# Nanobody mutations against a PQQ-like beta-propeller repeat protein

The target is a PQQ-like beta-propeller repeat protein from the PVC group of bacteria, and the sequence used may be a single domain of it. The binding site consists of strands and loops in its N-terminal half. The binder is a 124-residue nanobody, numbered sequentially rather than by an antibody scheme. All structures and mutation effects here come from computation, not experiment.

Target sequence: MTAGHGLWRLSKGSNVSSPVYHDGHLYFAHENLGVVNCVEARTGKIVYEERLTPSPGQIYSSPVLADGKLYYVSRRGSVFVLAAKPTFEQLARNDLGDRTTFNASPALADGRLLLRSDQFLYCIGQ

Starting nanobody: QVQLQESGGGLVQAGGSLRLSCTVSGRTFNIKLMGWFRQAAGKGREFVAAMSRFGIIEYHTDSVKGRFTISKDSAKNTMYLQMNSLKPEDTAVYYCAHANDYSGMDDPKKYVNWGQGTQVTVSS

Co-folded model of the target and the binder:
Amino acid sequence: MTAGHGLWRLSKGSNVSSPVYHDGHLYFAHENLGVVNCVEARTGKIVYEERLTPSPGQIYSSPVLADGKLYYVSRRGSVFVLAAKPTFEQLARNDLGDRTTFNASPALADGRLLLRSDQFLYCIGQ
Amino acid sequence: QVQLQESGGGLVQAGGSLRLSCTVSGRTFNIKLMGWFRQAAGKGREFVAAMSRFGIIEYHTDSVKGRFTISKDSAKNTMYLQMNSLKPEDTAVYYCAHANDYSGMDDPKKYVNWGQGTQVTVSS
Repeated sequence: MTAGHGLWRLSKGSNVSSPVYHDGHLYFAHENLGVVNCVEARTGKIVYEERLTPSPGQIYSSPVLADGKLYYVSRRGSVFVLAAKPTFEQLARNDLGDRTTFNASPALADGRLLLRSDQFLYCIGQ
Repeated sequence: QVQLQESGGGLVQAGGSLRLSCTVSGRTFNIKLMGWFRQAAGKGREFVAAMSRFGIIEYHTDSVKGRFTISKDSAKNTMYLQMNSLKPEDTAVYYCAHANDYSGMDDPKKYVNWGQGTQVTVSS
């Protein structure tokens, strides 16, 4: 915290995913607003706060960092891919076509992204 | 253009509470930060608190930590400053303002539009 300038925090009642640290920054998503954040890890200074497009609905899981990218998975099975850098850049959106719910956090195994819905386990190689 | 209007100021005894409101209208899509500043007689504008556009992250100056709470109601396009445990040193004109980037959340020179101000007077 900087002396005389106060401190930062998440607003009371804001529900965000557990953040992922990368190269001095924290990346996280709001559960319900369709908004992703990047903040400086040491200071909490906002670098970006931006909506995902189209709206993801709910995102309960933490983002996954892999190969210079951040993967945000909505409960509806949309995978939003952003550049893992302190500039907002949405690279892709991929729908899995599963009408059930994705509640579990994604996993990385052998360079692949593993996603679990109520119905299937998906293995995605990008 | 963004229009900002404060309300809720007044006279209150030390130890009391007030809730300030800032109603926001106009072309608001470029707003990144909303902030509260105050100006005591003969002094410059002092940072009090700020909140990110979506209300997710907030900042407070040390002197109001634990006593003031910034919040918003997006449905009403209104930001609030709940001021508790007021001290005579909190006497000032309180302004709301907005910034279009995050580069200086506590720097009044980085804020682009300001309300007219509301007087808060705390008597001992």

At the start, CDR2 makes most of the contacts. Binder Ile56, Glu58 and framework His60 pair backbone to backbone with target Ser11, Arg9 and Leu7, much as neighbouring strands do in a sheet. CDR1 adds a salt bridge to target Glu50, and CDR3 reaches target Ile46 and His5. Each design is made from, and compared with, the best one so far, called the parent.

## F54Y

The complex between the target and the F54Y variant is predicted to be about as tight as the parent's. Binder Phe54, in CDR2, rests on target Val35, Glu49 and Arg51, with a backbone hydrogen bond to Glu49. Tyrosine keeps all of this, and its hydroxyl finds no partner on the target. The parent keeps Phe54.

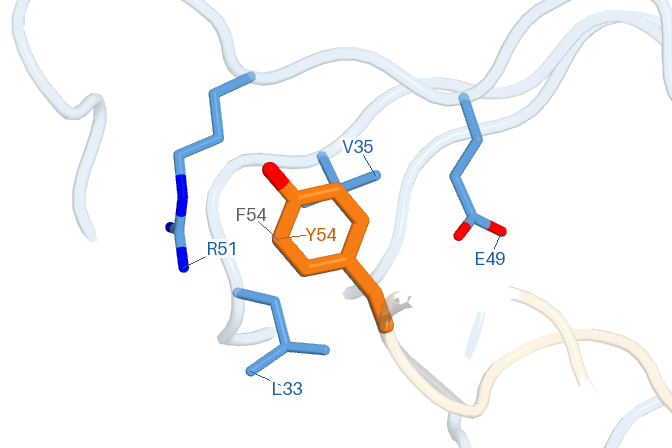
F54Y near target Leu33, Val35, Glu49 and Arg51, with the old side chain in gray, the new one in orange and target residues in blue. The close-ups each come from a single predicted structure, whose polar contacts are dashed; the description keeps to bonds found in a majority of the models.

## F54L

The F54L variant is expected to show much weaker binding than the parent. With leucine at this CDR2 position, the nanobody has no reliable placement on the target. Leucine is hydrophobic but smaller and branched. Since tyrosine is tolerated, the surface formed by target Val35, Glu49 and Arg51 probably needs a broad, flat ring.

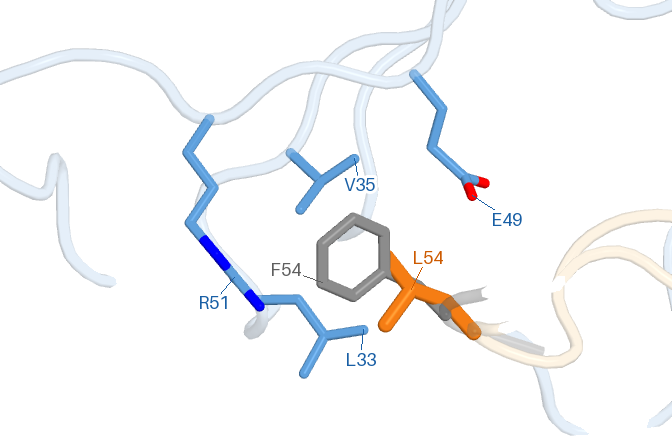
F54L beside target Leu33, Val35, Glu49 and Arg51.

## S52N+I56M

Between S52N+I56M and the parent, the predicted binding advantage goes to the variant. Both mutations lie in CDR2. Binder Asn52 keeps the serine's hydrogen bond to target Glu49 and adds packing on Ile46. Binder Met56 retains the backbone pairing with target Ser11 and the contact with His30, but exchanges Leu33 and Val35 for Val16, Phe28 and Asn37. A long, flexible methionine plausibly reaches surface that branched isoleucine cannot.

Nearby contacts shift too. Binder Phe54 gains target Leu33 but loses Arg51 and its backbone bond to Glu49, and binder Gly55 loses its bond to target Ser14. Binder Ile57 and Tyr59 pick up packing on target Phe28 and Gly44, respectively. Neither mutation is tested alone, so the credit belongs to the pair. This design becomes the parent.

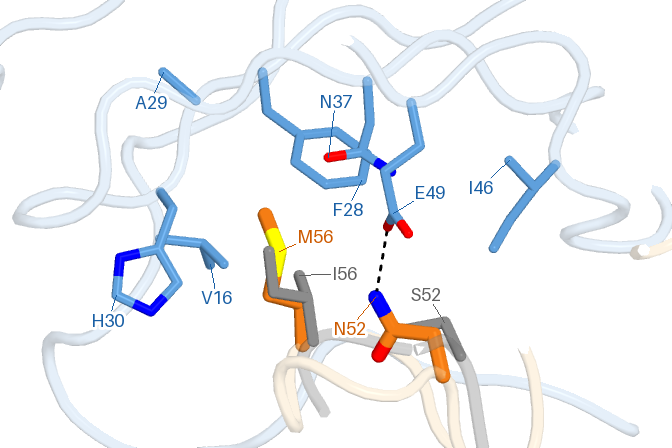
S52N+I56M among target Val16, Phe28, His30, Asn37, Ile46 and Glu49.

## F54Y

Under F54Y, the computed affinity of the new parent stays about where it is. The binder's CDR2 ring now lies against target Leu33, Val35 and Glu49, whether it is phenylalanine or tyrosine. The hydroxyl again adds no contact, and Phe54 stays.

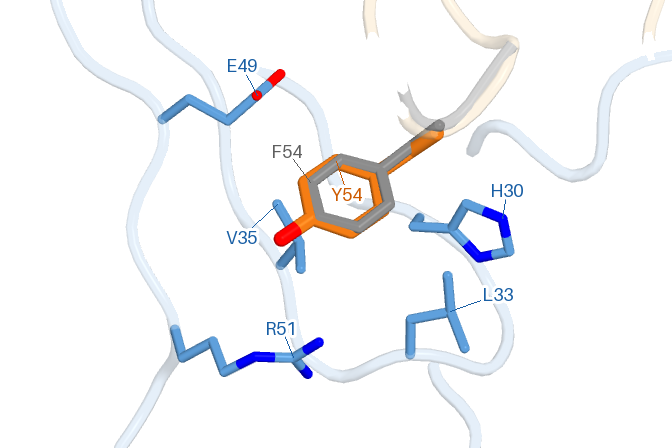
F54Y with target His30, Leu33, Val35, Glu49 and Arg51.

## A99S

With A99S, the modelled binder appears to hold the target about as tightly as the parent does. Binder position 99 is in CDR3, and neither alanine nor serine makes a lasting contact with the target. A small change off the interface has little to act on, and it is not carried forward.

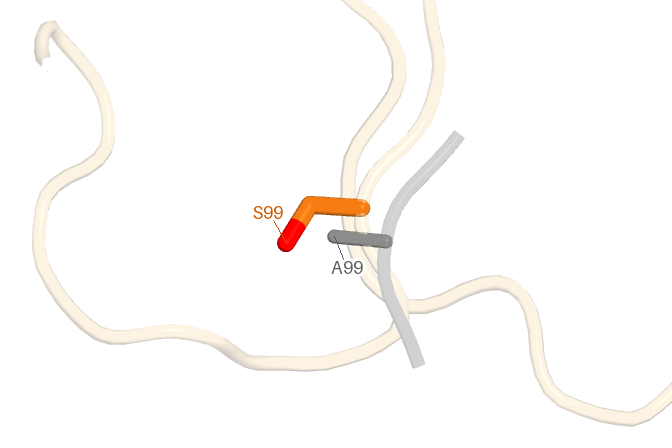
A99S, with no target residue close enough to be drawn.

## Y59F

The complex with the Y59F variant is predicted to be less tight than the parent's. Binder Tyr59, in CDR2, packs against target Trp8 and Gly44 and hydrogen-bonds to the Gly44 backbone. Phenylalanine keeps the packing but lacks the hydroxyl for that bond, which is the likely cost. Binder Met105 also loses contact with target Lys45.

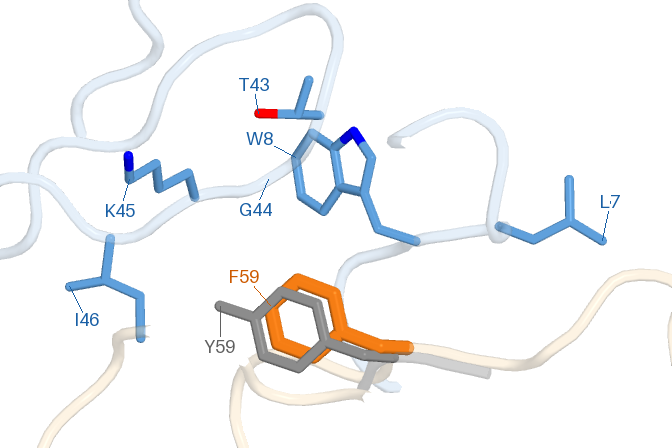
Y59F near target Trp8, Thr43, Gly44 and Ile46.

## E58D

The E58D variant is expected to bind far more weakly than the parent. Binder Glu58, in CDR2, engages target Arg9 through backbone pairing, packing and a salt bridge, and both packs on and hydrogen-bonds to Ser11. Aspartate keeps all but the Ser11 packing. It even gains a backbone bond to Ser11, as does binder Ile57. In CDR3, binder Asp106 gains packing on target His5 while Met105 loses Lys45.

These contacts do not explain so large a drop. One possibility is that a side chain one carbon shorter reaches the same partners only with strain.

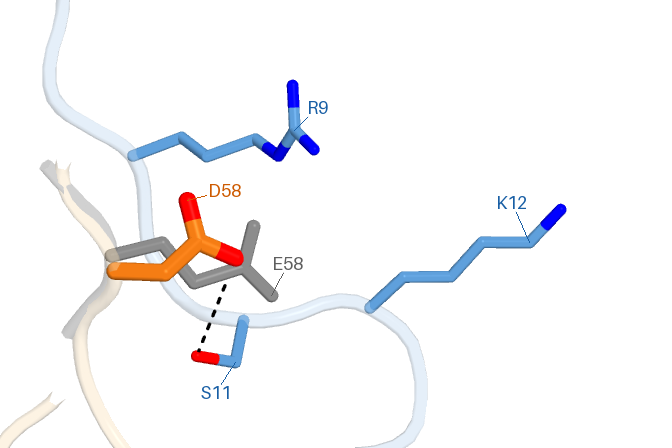
E58D next to target Arg9, Ser11 and Lys12.

## Y59N

Between Y59N and the parent, predicted binding favors the parent by a wide margin, and the variant has no dependable docked structure. Asparagine can form hydrogen bonds, but it has no ring to lay against target Trp8 and is probably too short to reach Gly44 as tyrosine does. The milder loss with phenylalanine suggests that the ring matters in its own right at this CDR2 position.

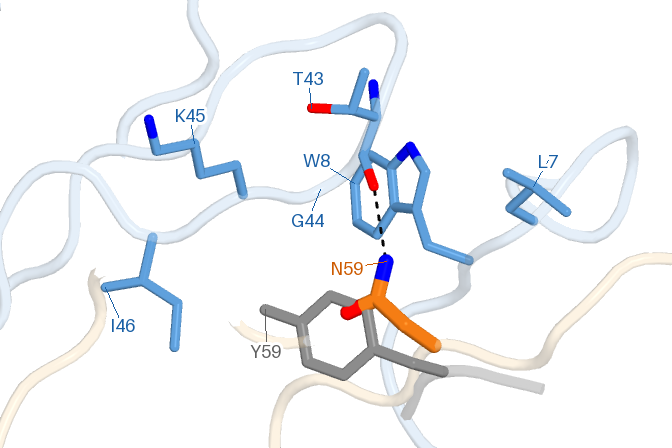
Y59N near target Trp8, Thr43, Gly44 and Ile46.

## Y102G

Under Y102G, the computed affinity falls sharply. In the parent, binder Tyr102 extends from CDR3 to pack on target Ile46 and Glu49 and to hydrogen-bond with Glu49. The variant's position on the target is uncertain. Glycine removes the whole side chain and may also loosen the loop, so the ring and hydroxyl cannot be weighed separately.

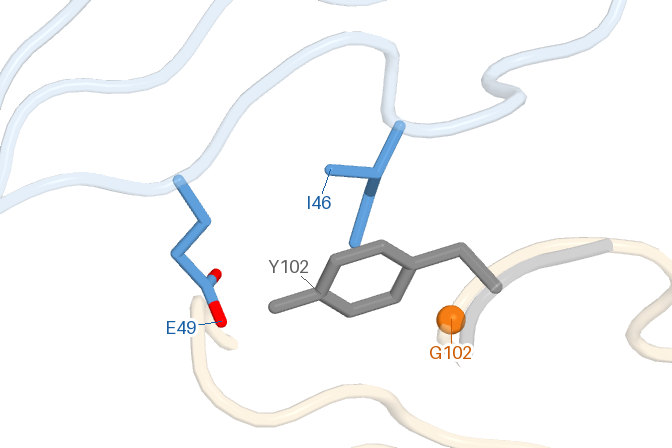
Y102G laid onto the parent's pose, with target Ile46 and Glu49.

## Y59R

With Y59R, the modelled binder appears to hold the target much less tightly. The arginine in CDR2 hydrogen-bonds to the backbone of target Thr43, but tyrosine's packing on Trp8 and Gly44 and its bond to Gly44 are gone. Elsewhere, binder Arg53 gains a salt bridge to target Glu49, and binder Met105 loses Lys45. As with asparagine, a polar group seems a poor replacement for the ring.

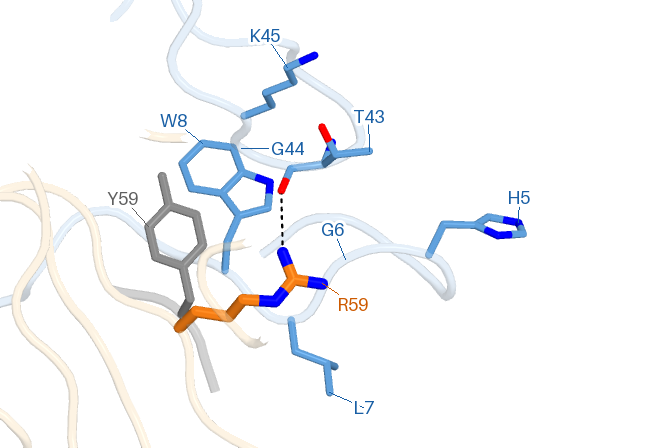
Y59R among target Leu7, Trp8, Thr43, Gly44 and Lys45.

## E58D+Y102F

The complex with the E58D+Y102F variant is predicted to be far less tight than the parent's, and no binding mode is well supported. The mutations shorten the CDR2 acid facing target Arg9 and remove the CDR3 hydroxyl facing target Glu49. E58D alone already causes a large drop, so this design says little about Y102F.

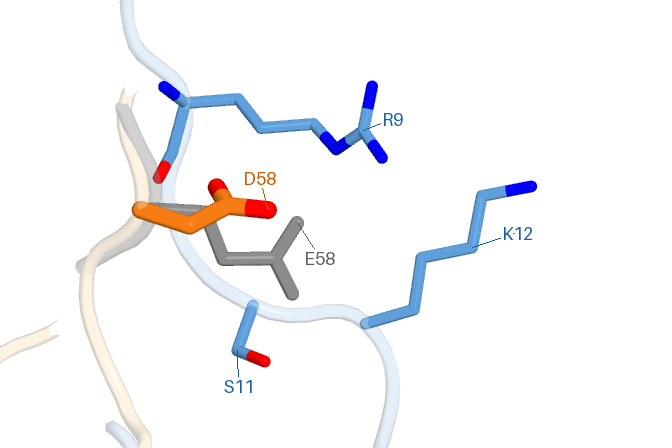
The E58D mutation of this pair, laid onto the parent's pose, with target Arg9, Ser11 and Lys12.

## I57F

The I57F variant is expected to show much weaker binding than the parent. Binder Ile57, in CDR2, sits against a hydrophobic cluster of target Trp8, Phe28 and Ile46. With phenylalanine, the complex cannot be modelled with confidence. The chemistry is still nonpolar, so the likely trouble is a rigid ring too bulky for the space.

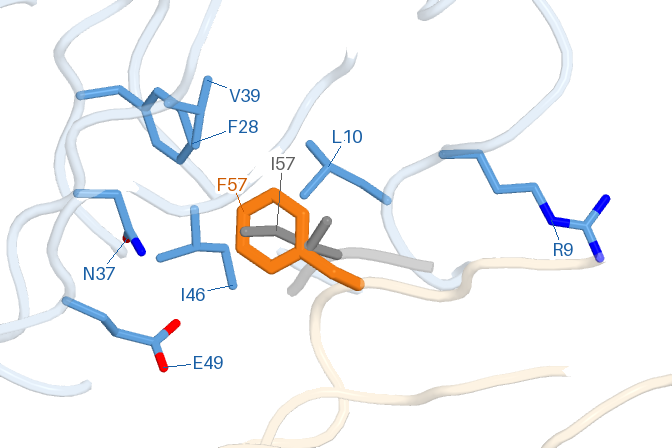
I57F surrounded by target Leu10, Phe28, Val39 and Ile46.

## M56Y+I57D

Between M56Y+I57D and the parent, the predicted binding advantage lies heavily with the parent, and the variant finds no convincing fit. In CDR2, tyrosine may crowd the space methionine fills by target Val16, Phe28, His30 and Asn37. Aspartate would put a charge against the nonpolar cluster that isoleucine covers. Either or both could be responsible.

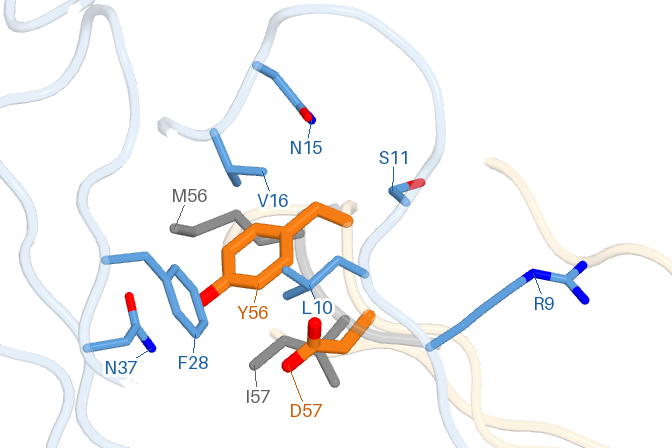
M56Y+I57D laid onto the parent's pose, with target Leu10, Ser11, Val16, Phe28 and Asn37.

## M105H

Under M105H, the computed affinity moves upward. Binder Met105, in CDR3, packs on target Lys45, whereas histidine has no persistent target contact. The only new contact is between binder Asp62 and target Leu7. The gain is not well explained by these changes and may be an indirect effect on CDR3 shape. It does suggest that losing the Lys45 contact is not what hurts the earlier designs. This design becomes the parent.

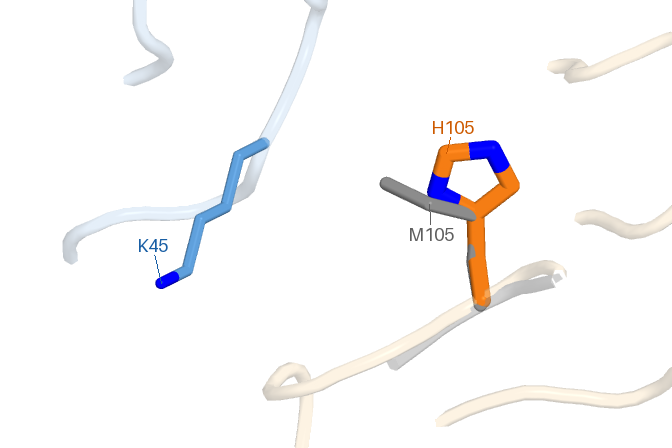
M105H beside target Lys45.

## E58Q+Y102R

With E58Q+Y102R, the modelled binder appears to hold the target far less tightly, and its placement is unresolved. In CDR2, glutamine keeps glutamate's length but cannot form the salt bridge with target Arg9. In CDR3, arginine could in principle pair with target Glu49, but gives up the ring that lies on Ile46. The two effects cannot be separated.

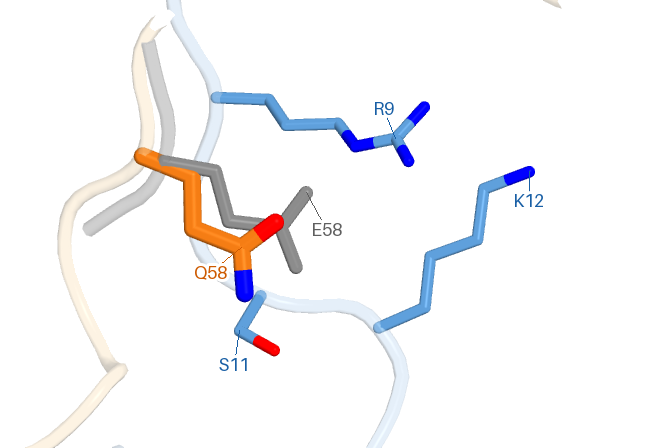
The E58Q mutation of this pair, laid onto the parent's pose, with target Arg9, Ser11 and Lys12.

## L33W

The complex with the L33W variant is predicted to be much less tight than the parent's. Binder Leu33, in CDR1, only grazes target Ile46. Tryptophan packs against it, and binder Tyr59 gains a hydrogen bond to the backbone of target Thr43. Added contacts do not account for the decline. The large ring may disturb binder Asn52, Ile57 or Tyr102, which already meet at target Ile46.

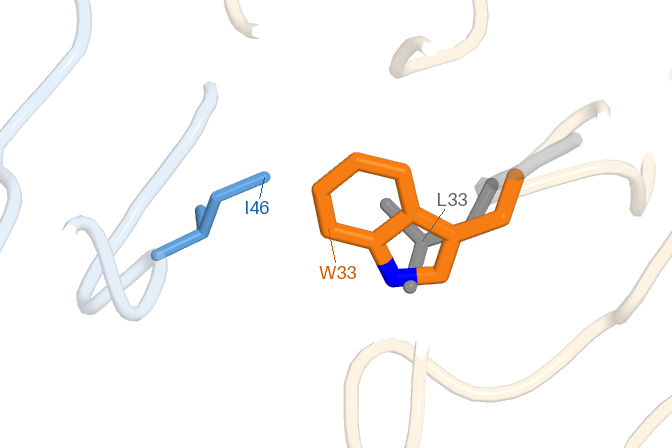
Binder mutation L33W next to target Ile46.

## G55H

The G55H variant is expected to show stronger binding than the parent. Binder Gly55, in CDR2, makes only glancing contact with target Ser11 and Ser14, while His55 forms backbone hydrogen bonds to Ser11 and Asn15. Binder Met56 adds packing on target Ala29, and framework Lys65 on target Gly6. Binder Glu58 loses its hydrogen bond to target Ser11, and binder Asp62 its contact with target Leu7.

Because the new bonds involve backbone, histidine may help by settling the loop's shape more than through its ring. The mutation is kept.

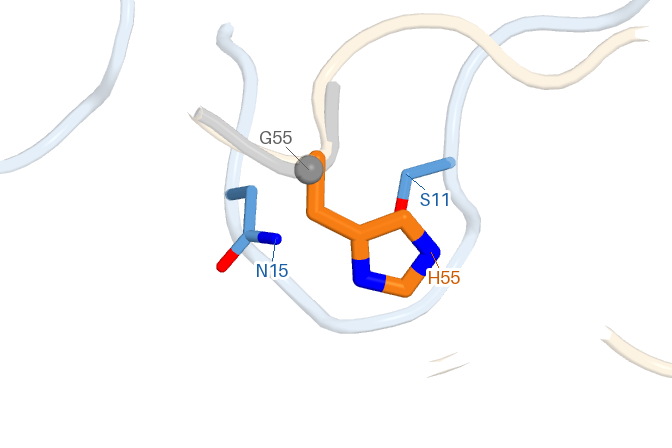
G55H with target Ser11 and Asn15.

## The resulting nanobody

The best design carries S52N+G55H+I56M+M105H. It is predicted to bind far better than the starting nanobody, and its interface is modelled with confidence.

Final sequence: QVQLQESGGGLVQAGGSLRLSCTVSGRTFNIKLMGWFRQAAGKGREFVAAMNRFHMIEYHTDSVKGRFTISKDSAKNTMYLQMNSLKPEDTAVYYCAHANDYSGHDDPKKYVNWGQGTQVTVSS

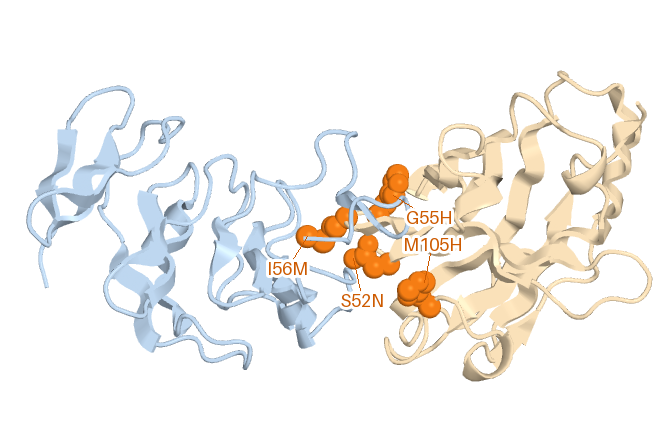
The whole final complex, with the target in pale blue, the binder in pale orange and side chains that differ from the start as orange spheres.

## What the target wants

The predictions favor an interface carried by CDR2, with binder positions 56, 58 and 60 pairing along the backbone of target Ser11, Arg9 and Leu7. Binder position 54 needs an aromatic ring, either phenylalanine or tyrosine. Position 57 suits isoleucine, which ends up against target Phe28, Val39 and Ile46. Position 58 prefers glutamate opposite target Arg9, and position 59 prefers tyrosine, with its ring on target Trp8 and its hydroxyl at the Gly44 backbone. In CDR3, binder Tyr102 covers target Ile46 and bonds to Glu49.

The predicted gains come from binder Asn52 and Met56 as a pair, from His55, and, for unclear reasons, from His105. The predictions disfavor removing the rings at binder positions 54, 59 and 102, shortening the acid at 58, and placing bulky aromatics at 33 or 57. Even a conservative swap or an added contact can lower predicted affinity here, so side-chain length and shape appear to matter as much as chemical class.